Nanobody replacements against a bacterial LysR family transcriptional regulator

Target, the LysR family regulator: MRFRFKVWSEIDNRPLMGPGRYRLLSSLQQTGSINAAATEVGISYRRAWAQIREMEELLGHPLVVANRGGTDGGGTRLTAEAVKLIKQYEKLSRKMDRAVSASGAMLTE

Starting nanobody, numbered sequentially along the chain: QVQLVESGGALVQPGGSLRLSCAASGFLDSGYILRWYRQAPGKEREWVAGMEAGSTPASYEDSVKGRFTISRDDARNTVYLQMNSLKPEDTAVYYCNVLSTRQYWGQGTQVTVSS

All structures and binding effects here are inferred by computation, and none has been measured.

1. Q: How does G31L/R102I compare with the starting nanobody? A: It ranks worse. In the starting design, the backbone of G31 in CDR1 hydrogen-bonds to target R23, while R102 in CDR3 lies against target E90, S93 and R94 and forms a salt bridge with D97. Isoleucine cannot make that bridge, and leucine adds bulk near R23. The candidate has no reliable pose, and either replacement could be responsible.

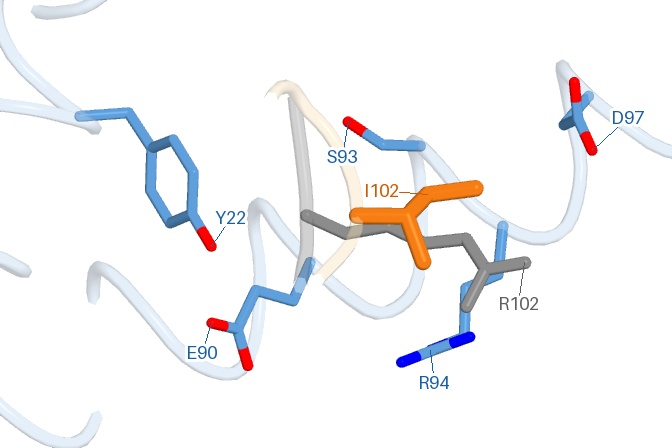
R102I near target E90, S93, R94 and D97, with the old side chain gray, the new one orange and target residues blue. In every panel, a dashed line is a polar contact in that particular model; a bond that most other predictions lack is treated as absent in the text.

2. Q: What does R35P/S100R do? A: Predicted affinity is lower. Proline removes the salt bridge from CDR1's R35 to target E40. S100 in CDR3 bonds through its backbone to target R23, so arginine there may bring like charges together. Both explanations are tentative, since the binding geometry is uncertain.

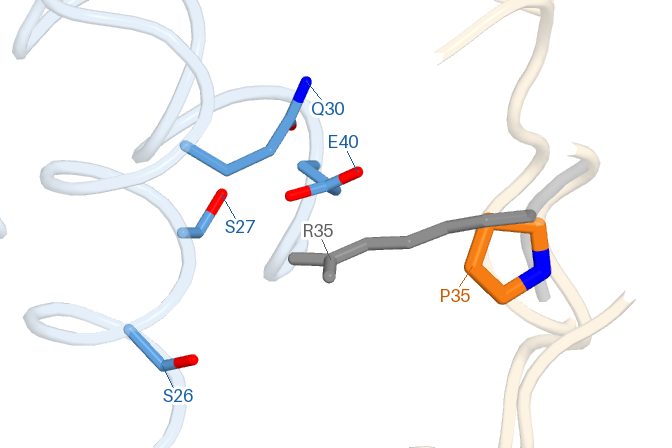
R35P laid onto the earlier pose, with target S26, S27, Q30 and E40.

3. Q: How does S100D/Y104F fare? A: It comes out behind in the prediction, with no dependable placement. Phenylalanine lacks the hydroxyl that lets Y104 in CDR3 hydrogen-bond to target D97. Aspartate might seem suited to target R23, but the contact at 100 runs through the backbone, and this pair cannot separate the two effects.

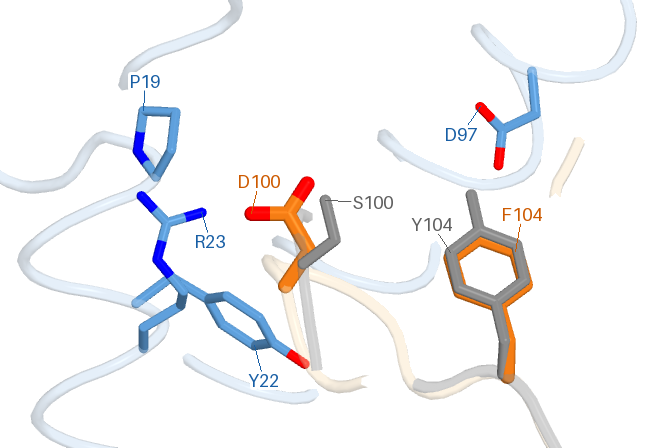
S100D/Y104F laid onto the earlier pose, with target P19, Y22, R23 and D97.

4. Q: What follows from F27S/L99E? A: The modelled interaction gets weaker. F27 in CDR1 rests against target R2 and R4, and L99 in CDR3 against target Y22, R23 and S26. Trading both for polar residues plausibly sacrifices nonpolar contact, though the new pose is too uncertain to show it.

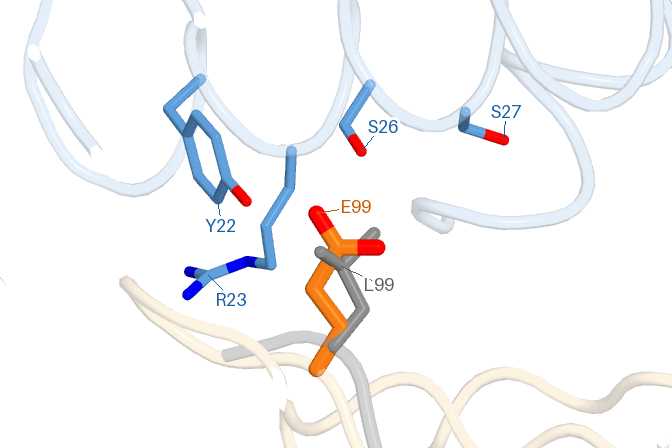
L99E laid onto the earlier pose, with target Y22, R23, S26 and S27.

5. Q: Where does I33N/S100W rank? A: It ranks worse. I33 in CDR1 fits against target R23, E40 and V41, a surface that asparagine may cover poorly. Tryptophan adds a large ring beside the backbone bond from 100 to target R23. No convincing complex emerges, so the cause stays open.

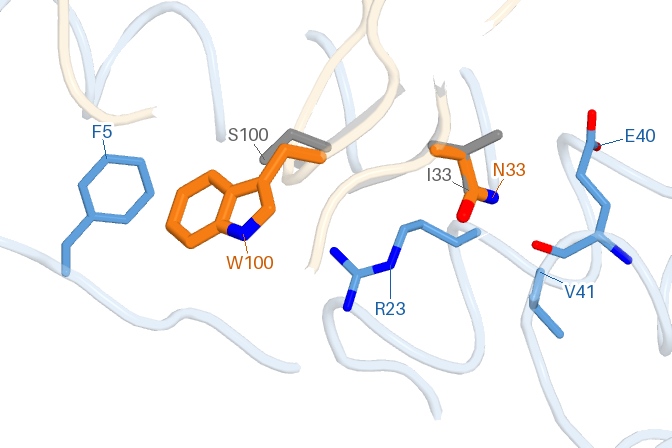
I33N/S100W laid onto the earlier pose, with target F5, R23, E40 and V41.

6. Q: What is the effect of R102H? A: Predicted affinity is far higher, and this becomes the working design. Histidine keeps the contacts with target E90, S93 and R94 but gives up the salt bridge to D97. Elsewhere, binder R35 gains contact with target Q30, and E52 in CDR2 touches target V41 and makes a backbone-to-backbone bond with E40. A compact, mostly neutral ring may sit more easily beside target R94 and let the whole nanobody settle.

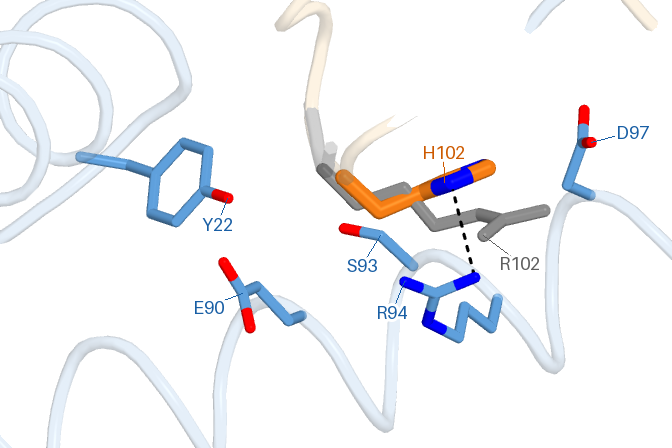
R102H with target Y22, E90, S93, R94 and D97.

7. Q: How does the working design respond to S100E? A: It is predicted to bind far more weakly. Serine's backbone bonds to target R23, whereas the glutamate candidate cannot be placed with confidence. An acid near an arginine looks attractive, and the contacts do not explain the drop.

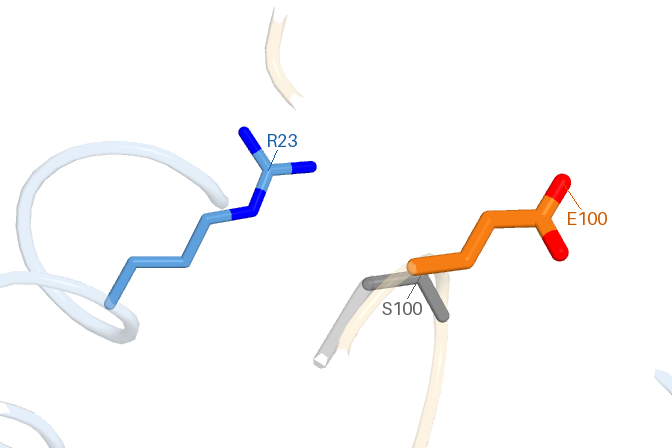
S100E laid onto the earlier pose, with target R23.

8. Q: What about E52Q/S100E? A: The pair ranks worse than the working design. E100 retains the backbone bond to target R23 without adding a salt bridge. Q52 loses the backbone bond to target E40 and only grazes E40, V41 and G42, which suggests a looser CDR2.

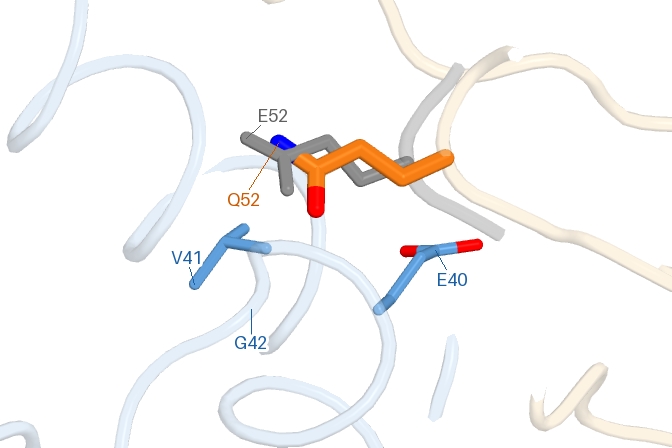
E52Q with target E40, V41 and G42.

9. Q: What does M51D do in CDR2? A: The modelled interaction gets much weaker, leaving no trustworthy pose. M51 only brushes target E40, so little direct contact is at stake. Aspartate may repel that glutamate, or methionine may be needed to support the nanobody's own fold.

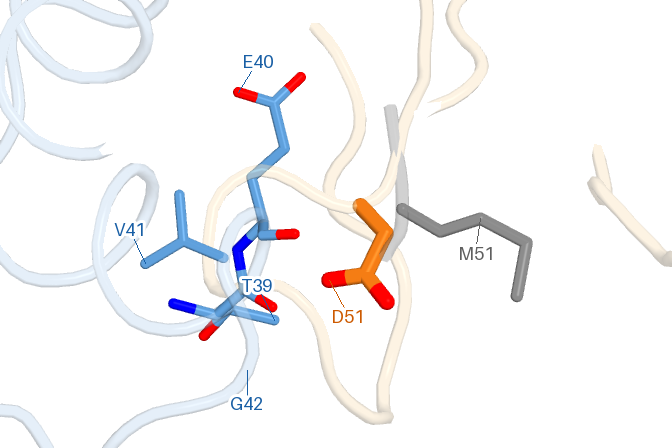
M51D laid onto the earlier pose, with target T39, E40, V41 and G42.

10. Q: How does G31S/I33L/E52R perform? A: It comes out behind in the prediction. S31 adds a hydrogen bond to target R23, and Q103 in CDR3 gains one to target E90. However, L33 loses contact with target V41, and R52 touches target E40 and V41 without the backbone bond. Binder R35 loses its E40 salt bridge and Q30 contact, and framework W47 its bond to E40. The weakened hold around target E40 probably outweighs the gains.

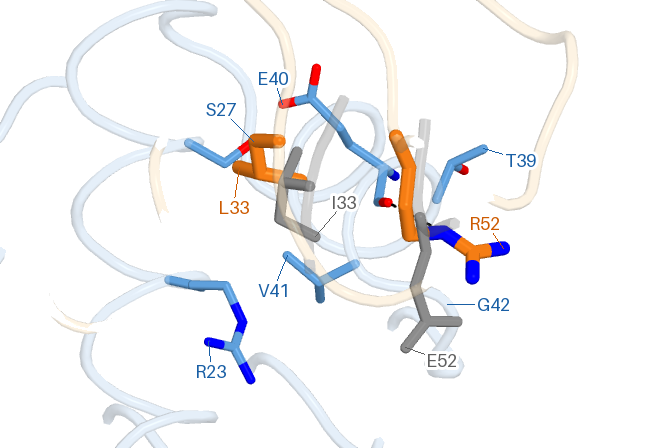
I33L/E52R with target R23, S27, T39, E40, V41 and G42.

11. Q: What comes of G31E/T101Q? A: Predicted affinity is lower. E31 adds a salt bridge to target R23. In CDR3, T101 touches target P19 and Y89; the longer Q101 lies against F5 and P19 and hydrogen-bonds to Y89 and the backbone of F5 and V7, while its own backbone bonds to S93. Binder Q103 also bonds to target E90. Yet binder R35 again loses its E40 salt bridge and Q30 contact, which may cost more than the new bonds supply.

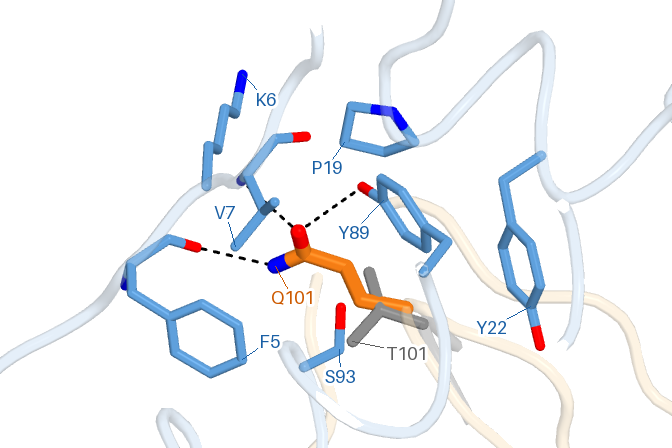
T101Q with target F5, K6, V7, P19, Y22, Y89 and S93.

12. Q: How does G31E/E52Q/T101Q compare with the working design? A: It is predicted to bind more tightly, and all three replacements are carried forward. E31, Q101 and Q103 make the bonds just described, Q101 also rests against target Y89, and R35 keeps its contacts. Q52 preserves the backbone bond to target E40 and adds a bond to the backbone of V41. Only E52Q separates this candidate from the previous one, so removing a negative charge near target E40 appears to help in this setting, although the same replacement belonged to a losing pair in candidate 8.

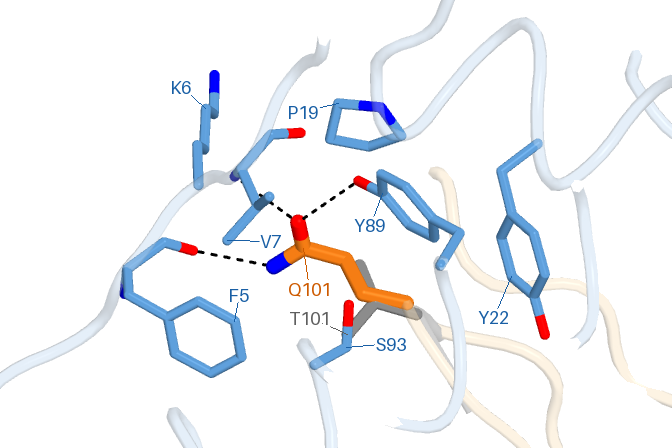
T101Q with target F5, K6, V7, P19, Y22, Y89 and S93.

13. Q: What happens with P57D/Q101P? A: The candidate ranks far worse. Position 57 in CDR2 only skims target T39 either way. P101 loses glutamine's hydrogen bonds and hardly reaches target F5, Y22 and S93. Its neighbours suffer too: L99 leaves target S26, S100 loses its bond to R23, and H102 loses a bond to D97 present in the working design. New contacts from binder R35 to target S27 and binder S59 to target T39 do not compensate. Proline disrupting CDR3 is the likelier cause, though it is not tested alone.

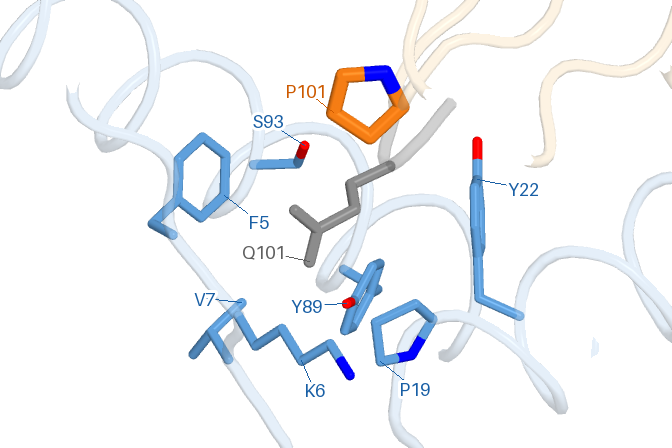
Q101P with target F5, K6, V7, P19, Y22, Y89 and S93.

14. Q: What does E31S change? A: The modelled interaction gets weaker. The backbone bond to target R23 remains, but the salt bridge becomes an ordinary hydrogen bond. With no other contact changing, this suggests that charge pairing at 31 is valuable.

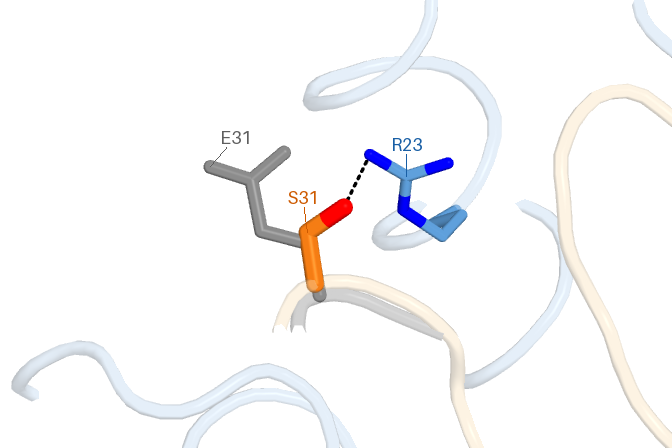
E31S with target R23.

15. Q: Where does S100P/H102L land? A: Far behind in the prediction, and without a credible pose. S100 bonds through its backbone to target R23, and proline restricts backbone shape. Leucine might touch target E90, S93 and R94 as H102 does, but cannot hydrogen-bond to D97 with its side chain. Either could contribute.

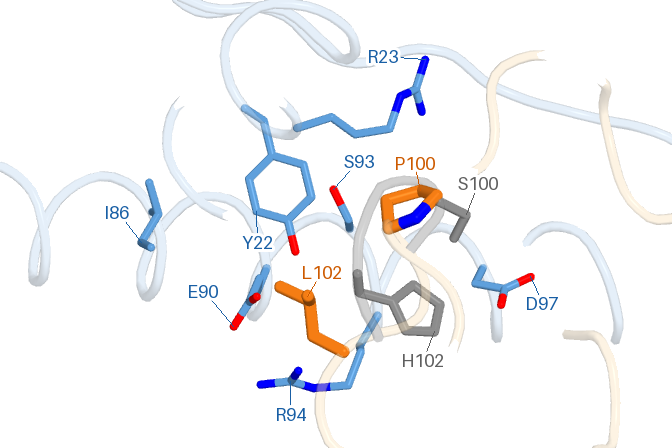
S100P/H102L laid onto the earlier pose, with target Y22, R23, E90, S93, R94 and D97.

16. Q: How does S100E fare in the present working design? A: It ranks worse. E100 keeps the backbone bond to target R23 and forms a salt bridge with target R4, while binder Q101 loses its packing against target Y89. Reaching R4 may shift CDR3 at some cost.

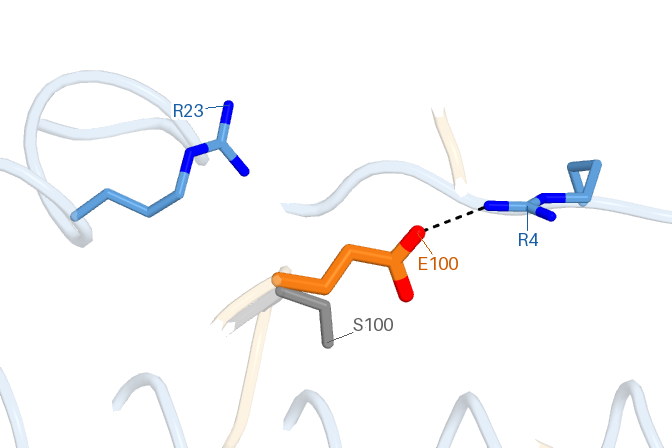
S100E with target R4 and R23.

17. Q: What is the result of Q103S? A: Predicted affinity is lower. Glutamine's bond to target E90 gives way to a bond from the serine's backbone to target R94, which H102 now also bonds to. Meanwhile Q52 loses its bond to target V41, L99 its contact with S26, and Q101 its packing against Y89. These scattered losses may outweigh the gains.

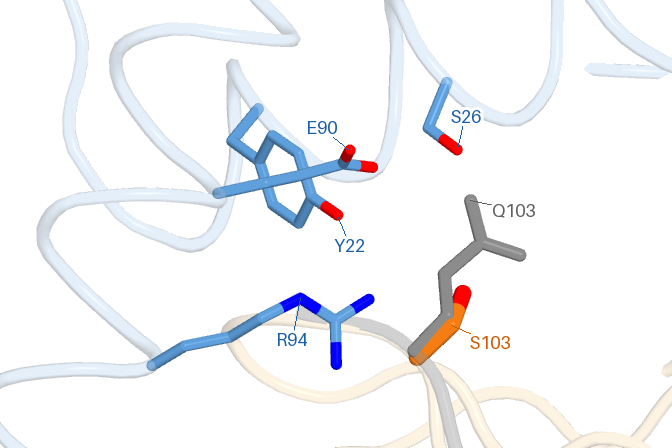
Q103S with target Y22, S26, E90 and R94.

18. Q: What does S100E/Q103S do? A: It ranks better and becomes the working design, although each replacement loses alone. E100 bridges to target R4 and keeps its backbone bond to R23, while S103 has no lasting target contact. Y32 in CDR1 gains a bond to target R4, Q52 gains packing against V41, and Q101 stays against Y89, though L99 leaves S26. Releasing the bond to target E90 may let CDR3 accommodate the R4 bridge.

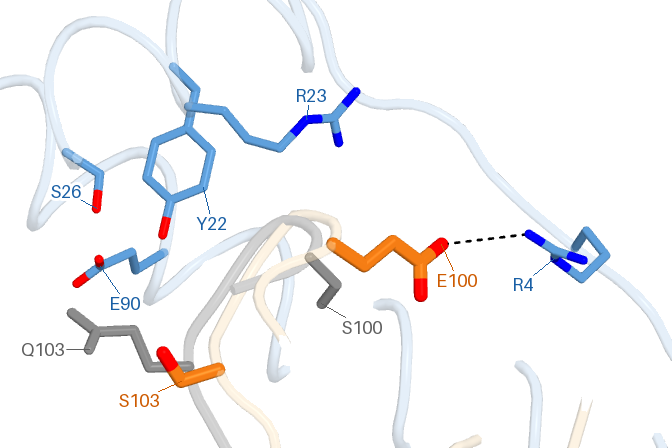
S100E/Q103S with target R4, Y22, R23, S26 and E90.

19. Q: How does I33Y fare? A: The candidate is predicted to bind far more weakly, and its placement is unresolved. Isoleucine fits among target R23, E40 and V41, where a tyrosine ring is probably too large.

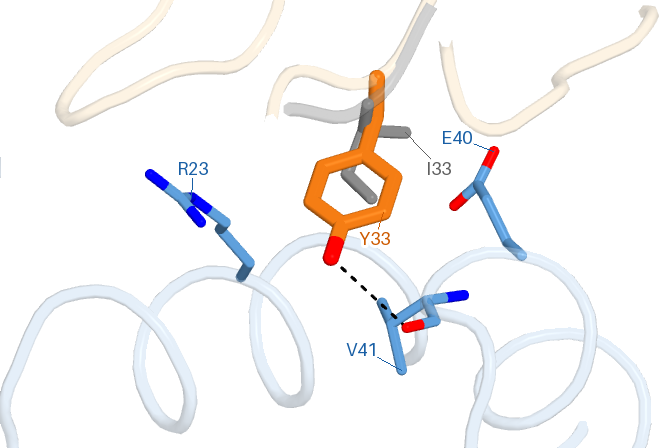
I33Y laid onto the earlier pose, with target R23, E40 and V41.

The best design overall is candidate 18, which carries G31E/E52Q/S100E/T101Q/R102H/Q103S. It ranks far better than the start and has a confidently predicted interface.

Final nanobody: QVQLVESGGALVQPGGSLRLSCAASGFLDSEYILRWYRQAPGKEREWVAGMQAGSTPASYEDSVKGRFTISRDDARNTVYLQMNSLKPEDTAVYYCNVLEQHSYWGQGTQVTVSS

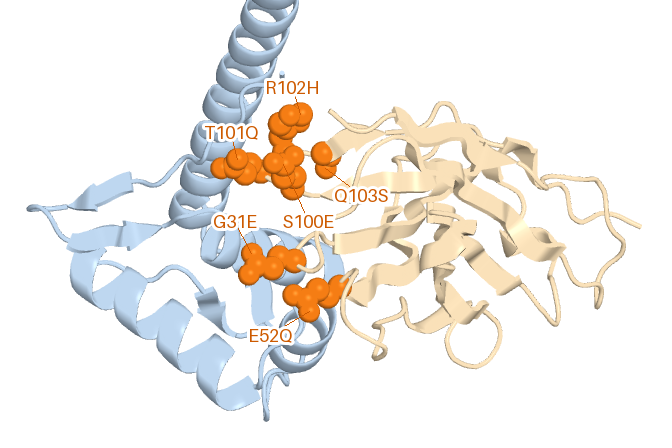
The final complex, with the target pale blue, the binder pale orange and side chains that differ from the start as orange spheres.

The predictions favor acids facing the target's arginines: binder E31 against R23, and E100 against R4, the latter only when accompanied by S103. Around target E40 and V41, they favor a snug aliphatic I33, a positive R35 and, alongside E31 and Q101, a neutral Q52. Framework Y37 and W47 cover target Q30, though neither was varied.

In CDR3, the predictions favor nonpolar L99 against target Y22 and R23, a long polar Q101 reaching Y89 and the backbone of F5 and V7, and a compact H102 beside S93, R94 and D97. Y104 keeps its hydroxyl for target D97. The support for I33 over tyrosine, E31 over serine and H102 over arginine comes from single replacements; that for R35, L99, Q101 and Y104 comes only from combinations.

The predictions argue against an aromatic ring at 33, aspartate at 51 and, less directly, proline at 35, 100 or 101 and purely hydrophobic residues at 102. They also caution against gaining local bonds at the expense of the R35 salt bridge to target E40, and against dismissing a replacement before it has been tried with changes to its neighbours.